Substitutions in a nanobody designed against a MORN repeat protein

The target was a MORN repeat protein from Pseudomonadota, possibly a single domain of it.

Target sequence: MKQNGIITNSETTTYYKNGKIHREDGPAIEWINGNKHWLLSDRLHRTDGPAIDLVETELGTVKKWSINGKYHREDGPAVEFGNGYKEWWIDGEQITEEEFNQIQESKQA

Starting nanobody, numbered sequentially like the target: DVQLVESGGGLVQPGGSLRLSCAASGRPFRFHSMGWFRQAPGKAREFVVAISWDGKTRDAVSLEGRFTISRDNAKNTVYLQINSLRPEDTAVYYCASGVEYFIDLGGTLFHVDYWGQGTLVTVSS

Predicted structure:
Amino acid sequence: MKQNGIITNSETTTYYKNGKIHREDGPAIEWINGNKHWLLSDRLHRTDGPAIDLVETELGTVKKWSINGKYHREDGPAVEFGNGYKEWWIDGEQITEEEFNQIQESKQA
Amino acid sequence: DVQLVESGGGLVQPGGSLRLSCAASGRPFRFHSMGWFRQAPGKAREFVVAISWDGKTRDAVSLEGRFTISRDNAKNTVYLQINSLRPEDTAVYYCASGVEYFIDLGGTLFHVDYWGQGTLVTVSS
Repeated sequence: MKQNGIITNSETTTYYKNGKIHREDGPAIEWINGNKHWLLSDRLHRTDGPAIDLVETELGTVKKWSINGKYHREDGPAVEFGNGYKEWWIDGEQITEEEFNQIQESKQA
Repeated sequence: DVQLVESGGGLVQPGGSLRLSCAASGRPFRFHSMGWFRQAPGKAREFVVAISWDGKTRDAVSLEGRFTISRDNAKNTVYLQINSLRPEDTAVYYCASGVEYFIDLGGTLFHVDYWGQGTLVTVSS
């Protein structure tokens, strides 16, 4: 059975469309502890911020940017931990910071 | 580059046990959740177990607790202990790094950063 709507339990509120986790105007999964995940049709997706946003872990905050299920961010690291650890990803491919910077420089040419 | 190299597969008898290992490299190991998936011939890849960066574990309920994951952050290695092996456990077992999972109406949805090449486990029938 496909389901639309909102399902809330003791830990989460989850938004559904056609049986898939989906929300266009906010996080599709909201955890009671403040963690948030943005998804469209079961794929991690957000254009104006991180699609995975974890507020408190043993490693600090955790933020991951994703477009259509692939890690991606053009204005900074696509993975950021509150302890300073970072990763750079373009269209689902992890690259070095230097490679990222070179790509950004080539766009200005 | 990130690499995940599984080992420990082979031919085993029903009721036996195996321990699979996955050596990870190419990014800091302890920042990432790890998991094991499997794919039987002619079937979709399915979730077996995962372990978060803080050591919390989750297993597929249908596997009745026969599969135990552990991690050794000093050795950048994750392990899968398989007990009470059955012929239906025959599959290629894949190590996964960066496992994010979400519970939906049809089960558990997964996003995986990196996959290993797999190691074959064959349980004689």

Nothing was measured in the lab; every structure and effect came from computational prediction.

1. Changing D to K at position 54 in CDR2 sharply decreased predicted affinity. The binder's D54 had sat near the target's E58, so lysine might have been expected to relieve a repulsion. Yet the variant could not be placed reliably on the target, a result the old contact did not explain.

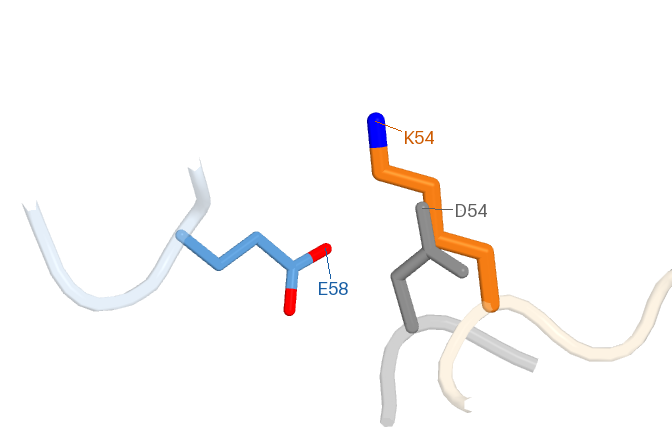
The binder's D to K substitution at position 54 near target E58, with the old side chain in gray, the new one in orange and target residues in blue. These views use one predicted model apiece and draw its polar contacts as dashes; the text goes by what most predictions agree on, which may be fewer bonds.

2. R to L at position 27 in CDR1 was computed to be strongly unfavorable. Arginine had formed a salt bridge with E87, on a target strand. Leucine could offer no charge, and no dependable binding mode emerged, suggesting that the bridge helped anchor the nanobody.

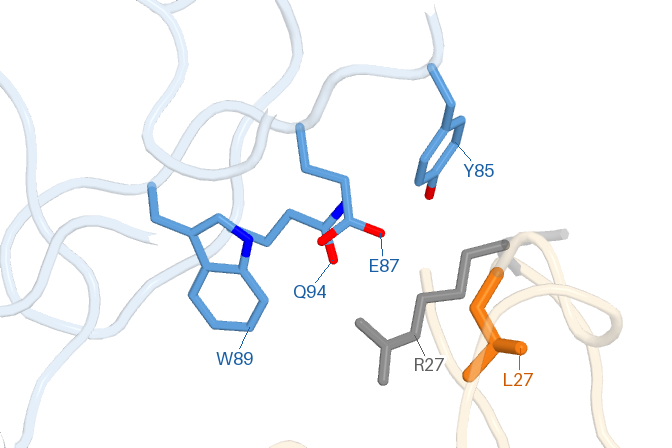
R to L at position 27, overlaid on the earlier design's pose, with target Y85, E87, W89 and Q94.

3. Three CDR3 substitutions, L to F at position 105, L to R at 109 and Y to K at 114, together caused a large decrease in predicted affinity. L105 had touched the target's Q3, I7 and Y16, and L109 its D42. Y114 had rested on target W89 and hydrogen-bonded to target Q94. The new complex was too uncertain to read, and no single substitution could be blamed.

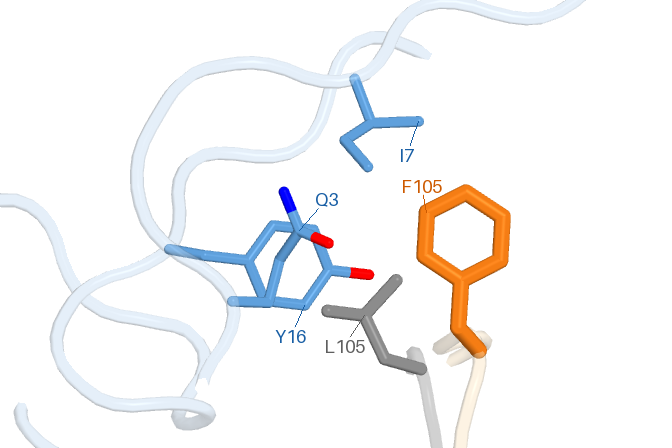
L to F at position 105, with target Q3, I7 and Y16.

4. Pairing L to K at position 109 with Y to R at 114 was computed to be very unfavorable. Lysine might have complemented the target's D42, and arginine can stack on a tryptophan such as its W89, but no credible pose resulted. As in trial 3, both positions had become basic, so at least one probably tolerated that poorly.

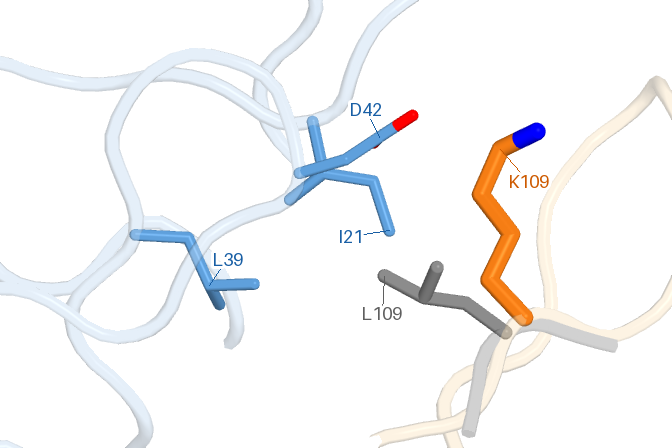
L to K at position 109, with target I21, L39 and D42.

5. With F to P at position 102 in CDR3, predicted affinity decreased. The phenylalanine had covered the target's I29, H37 and L44, whereas proline made no lasting contact. The binder's H32 gained a hydrogen bond to target Y85, but its L105 left target Q3 and I7. This largely hydrophobic patch appeared to need a big side chain.

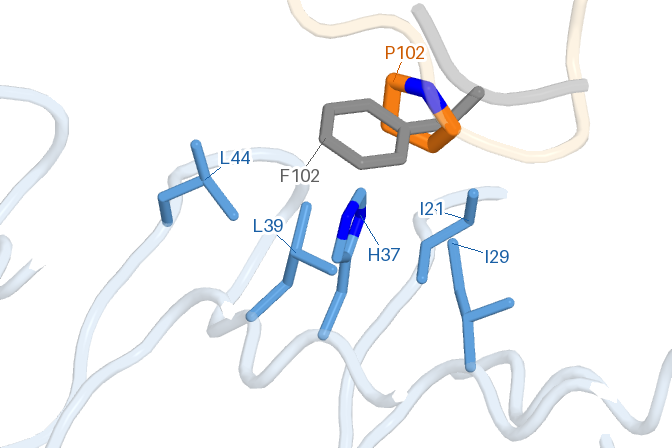
F to P at position 102, with target I21, I29, H37, L39 and L44.

6. Combining R to T at position 27, H to F at 32 and F to P at 102 decreased predicted affinity steeply. This removed the salt bridge and the hydrogen bond from CDR1 to the target's E87, along with the ring at 102, and left the binding mode unresolved. The loss exceeded that from proline alone, implicating one or both CDR1 substitutions.

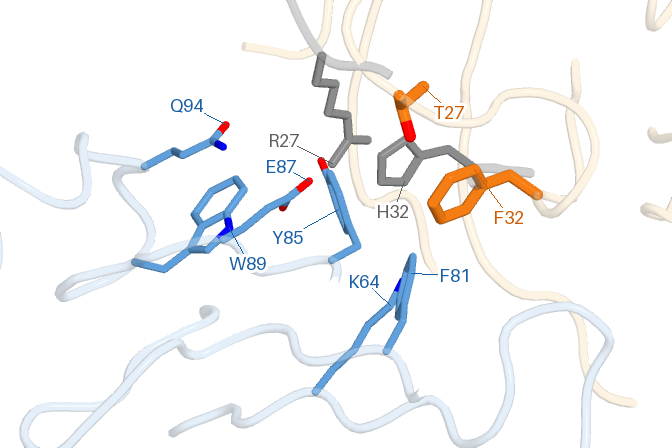
H to F at position 32 and R to T at 27, with target residues including Y85, E87 and W89.

7. D to W at position 113 in CDR3 was computed to be highly unfavorable. The aspartate had lain against the target's Y71 and hydrogen-bonded to it. With tryptophan there was no trustworthy pose, perhaps because the site favored a small polar residue.

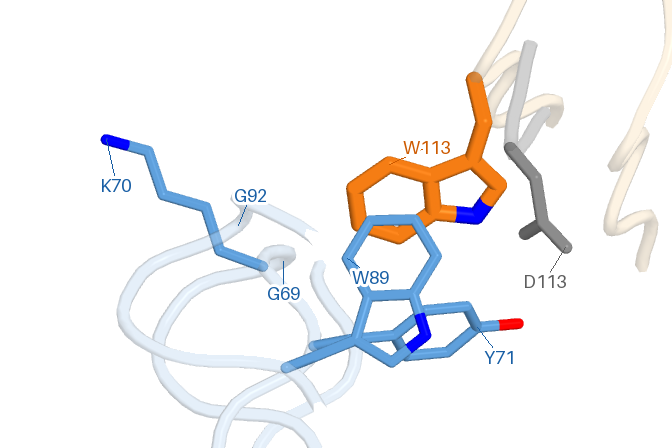
D to W at position 113, with target residues including G69, Y71 and W89.

8. Predicted affinity increased with W to F at position 53 in CDR2, and this variant became the current lead. Both rings lay against T57 and L59 in a target loop. Elsewhere, the binder's D113 moved from target Y71 to W89, and its H111 lost touch with target L44. The smaller ring may have fitted more easily, though the contacts gave no clear reason for the gain.

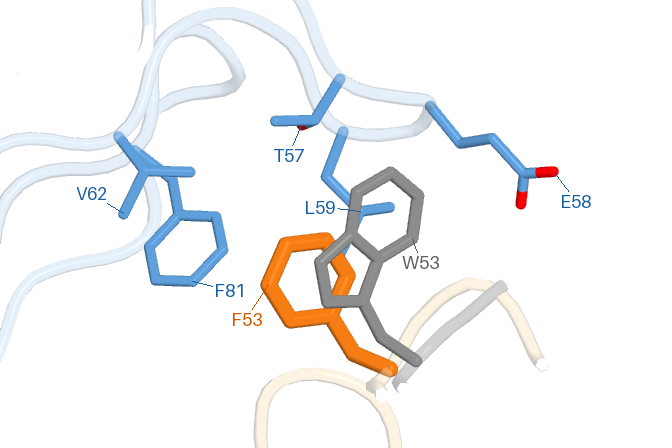
W to F at position 53, with target T57, E58, L59, V62 and F81.

9. R to L at position 27, now made in the current lead, was again computed to be strongly unfavorable. Without the salt bridge to the target's E87, the prediction settled on no reliable complex. Phenylalanine at 53 had evidently not made the arginine dispensable.

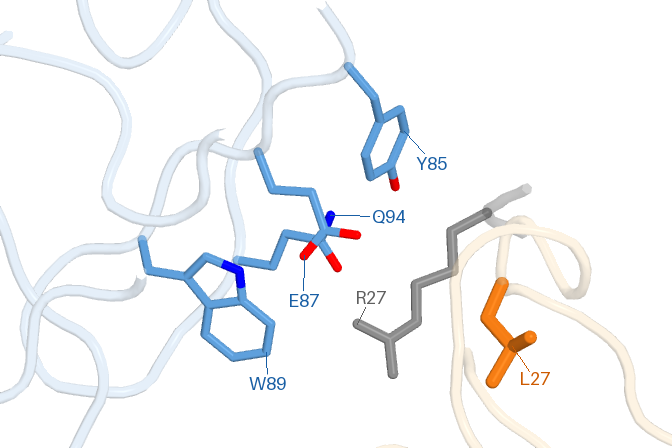
R to L at position 27, with target Y85, E87, W89 and Q94.

10. F to Y at position 53 with F to D at 102 greatly decreased predicted affinity. Tyrosine kept the contacts with the target's T57 and L59, but aspartate gave up target I29, H37 and L44 and only grazed I21. The nanobody shifted, bringing its F110 onto target L39 and L44, while its L105 left target I7 and its L109 left target D42. A charge facing the hydrophobic patch was the likelier culprit, although neither substitution was tested alone.

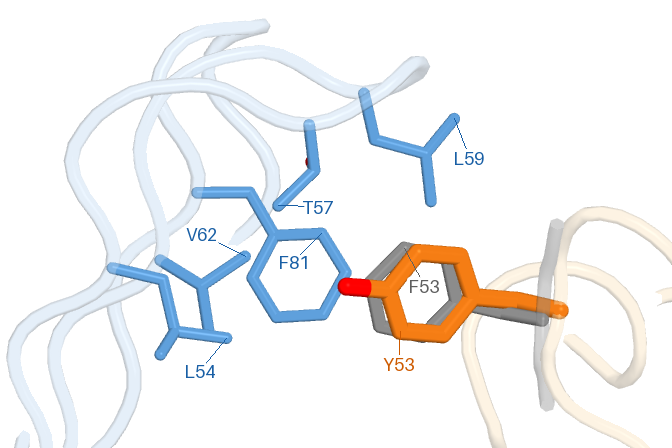
F to Y at position 53, with target L54, T57, L59, V62 and F81.

11. Together, F to N at position 31 in CDR1 and D to T at 54 were computed to be unfavorable. Asparagine still reached the target's L59, F81 and Y85, and threonine, like aspartate, touched its E58. The binder's D113 traded target W89 for a hydrogen bond to Y71. A small amide may have covered those hydrophobic side chains less well than a ring, but threonine could also have contributed.

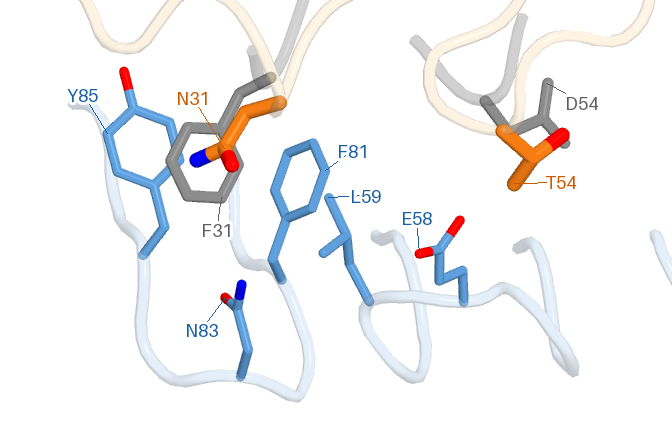
F to N at position 31 and D to T at 54, with target E58, L59, F81, N83 and Y85.

12. H to K at position 111 in CDR3 was computed to be favorable and was carried forward. Lysine kept histidine's contact with the target's Y71 but lost its hydrogen bond to the backbone of target G69, while the binder's F31 picked up target N83. A positive charge may have suited this acidic target, though no new salt bridge appeared to account for the gain.

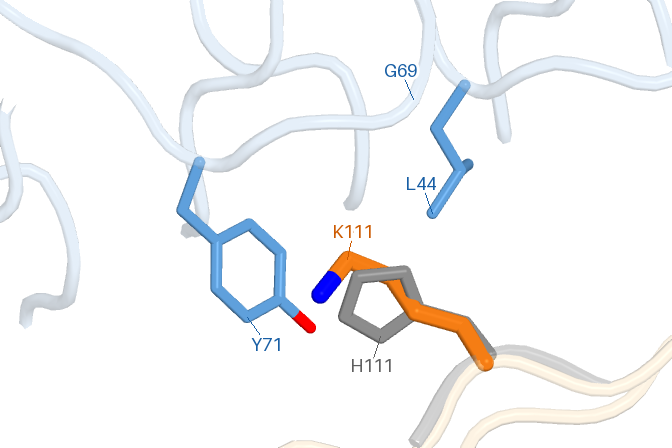
H to K at position 111, with target L44, G69 and Y71.

13. Predicted affinity decreased sharply on changing R to H at position 27. Shorter and mostly neutral, histidine replaced the salt bridge to the target's E87 with no consistent contact. The binder's F31 lost target N83, and its H32 a hydrogen bond to target Y85, although its E100 gained one to target Y71. Polarity alone seemed unable to replace arginine's reach and charge.

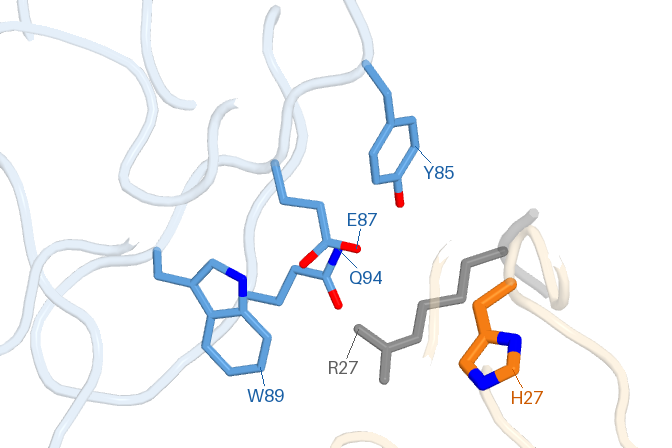
R to H at position 27, with target Y85, E87, W89 and Q94.

14. F to Y at position 31 with D to E at 54 increased predicted affinity, giving a new current lead. Tyrosine retained the packing against the target's L59, F81 and Y85 and added a hydrogen bond to its N83. The longer glutamate reached target T57 and hydrogen-bonded to the backbone of target E58, despite their like charges. Either new bond, or both, could have helped.

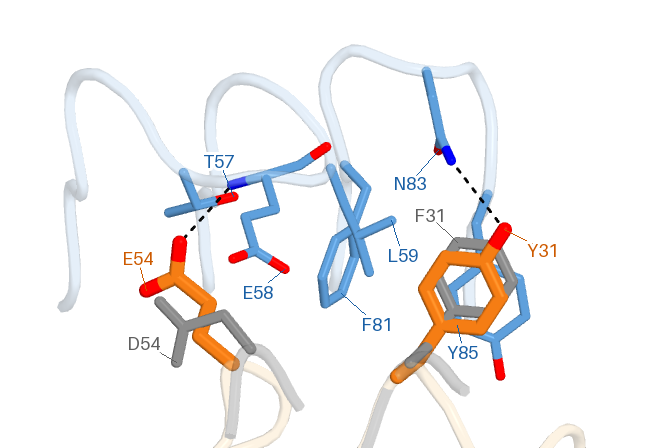
F to Y at position 31 and D to E at 54, with target T57, E58, L59, F81, N83 and Y85.

15. P to T at position 28 in CDR1 was computed to be unfavorable. Threonine kept proline's contact with the target's Y85 and added a hydrogen bond to it, and the binder's E100 formed another with target Y71. However, the neighboring R27 lost its salt bridge to target E87. Proline's rigidity had plausibly held the arginine in place.

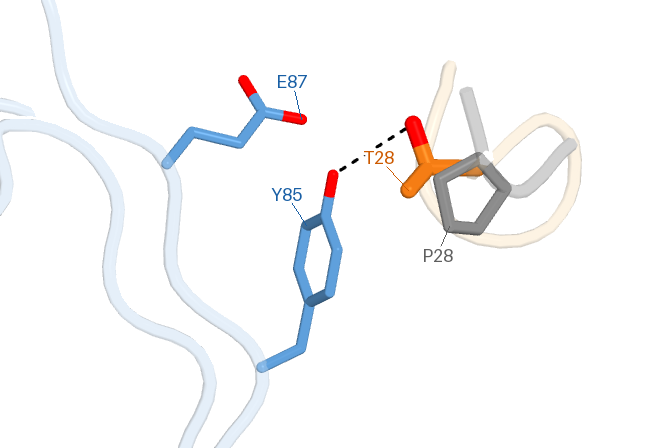
P to T at position 28, with target Y85 and E87.

16. Changing H to F at position 32 in CDR1 decreased predicted affinity. Histidine had hydrogen-bonded to the target's E87, whereas phenylalanine leaned on its Y85, and the binder's F53 lost contact with target F81. The added packing apparently did not make up for depriving the carboxylate of a donor.

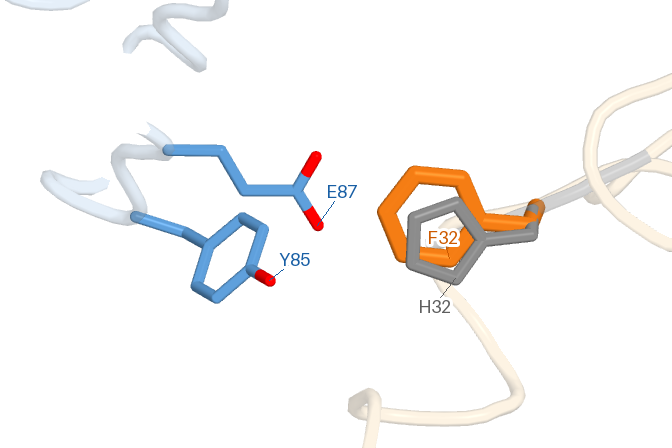
H to F at position 32, with target Y85 and E87.

17. In CDR3, F to W at position 102, D to N at 104 and L to I at 109 were jointly computed to be favorable, and all entered the current lead. Tryptophan kept the target's I29, H37, L39 and L44, extended to its I21 and hydrogen-bonded to its H37. Asparagine stayed on target I21 and replaced a like-charge approach to target D42 with a hydrogen bond. Isoleucine touched D42 as leucine had, and the binder's K111 gained target L44. Broader packing and relieved repulsion were both plausible causes, but could not be separated.

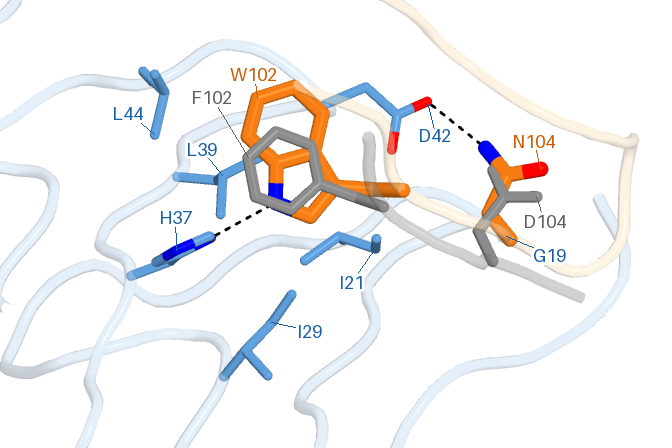
F to W at position 102 and D to N at 104, with target residues including I21, I29, H37, L39, D42 and L44.

18. D to V at position 113 produced a large decrease in predicted affinity. Valine touched the target's W89 just as aspartate had, and the binder's R30 gained a salt bridge to target E58 and contact with L59. However, the binder's E100 lost target I52, and its W102 lost target I21 and I29. The aspartate may have supported the shape of CDR3, which would also fit the result with tryptophan.

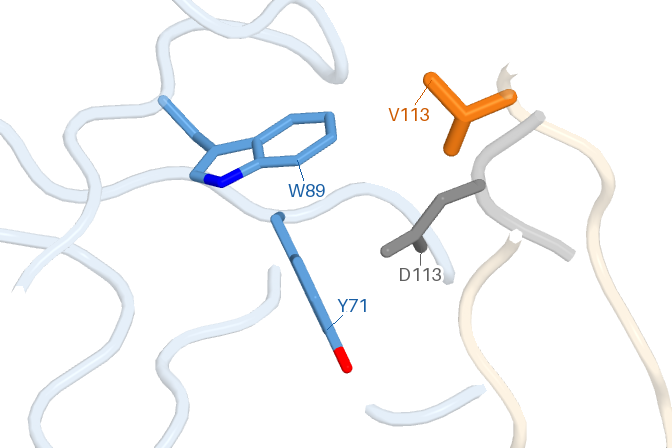
D to V at position 113, with target Y71 and W89.

The best design came from trial 17 and carried Y31, F53, E54, W102, N104, I109 and K111. Its interface was modelled with confidence, and its predicted affinity was far above that of the starting nanobody.

Final sequence: DVQLVESGGGLVQPGGSLRLSCAASGRPFRYHSMGWFRQAPGKAREFVVAISFEGKTRDAVSLEGRFTISRDNAKNTVYLQINSLRPEDTAVYYCASGVEYWINLGGTIFKVDYWGQGTLVTVSS

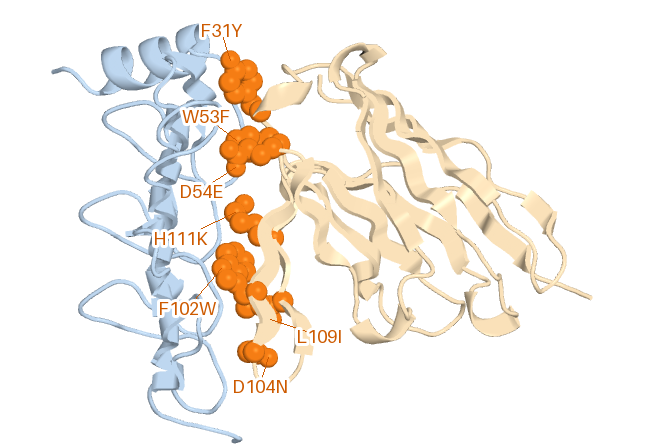
The final complex, with the target in pale blue, the binder in pale orange and side chains that differ from the start as orange spheres.

The predictions favored two main anchors on this target. Its E87 called for arginine at binder position 27 and a hydrogen-bond donor at 32, with proline retained at 28. Its patch of I21, I29, H37, L39 and L44 called for a large aromatic residue at binder position 102.

Around these, the predictions favored binder rings at 31 and 53 against target L59 and F81, with phenylalanine preferred to tryptophan at 53, and lysine at binder 111 beside target Y71. Binder Y31, E54, W102, N104 and I109 were supported only in combinations. The binder's E100 paired with target K64 in both the starting and final designs, but was never varied.

The changes to avoid, according to the predictions, were replacing the binder's R27, removing the ring at 102, making 113 hydrophobic, and placing lysine at 54 or basic residues at both 109 and 114, however attractive the nearby target acids made them look.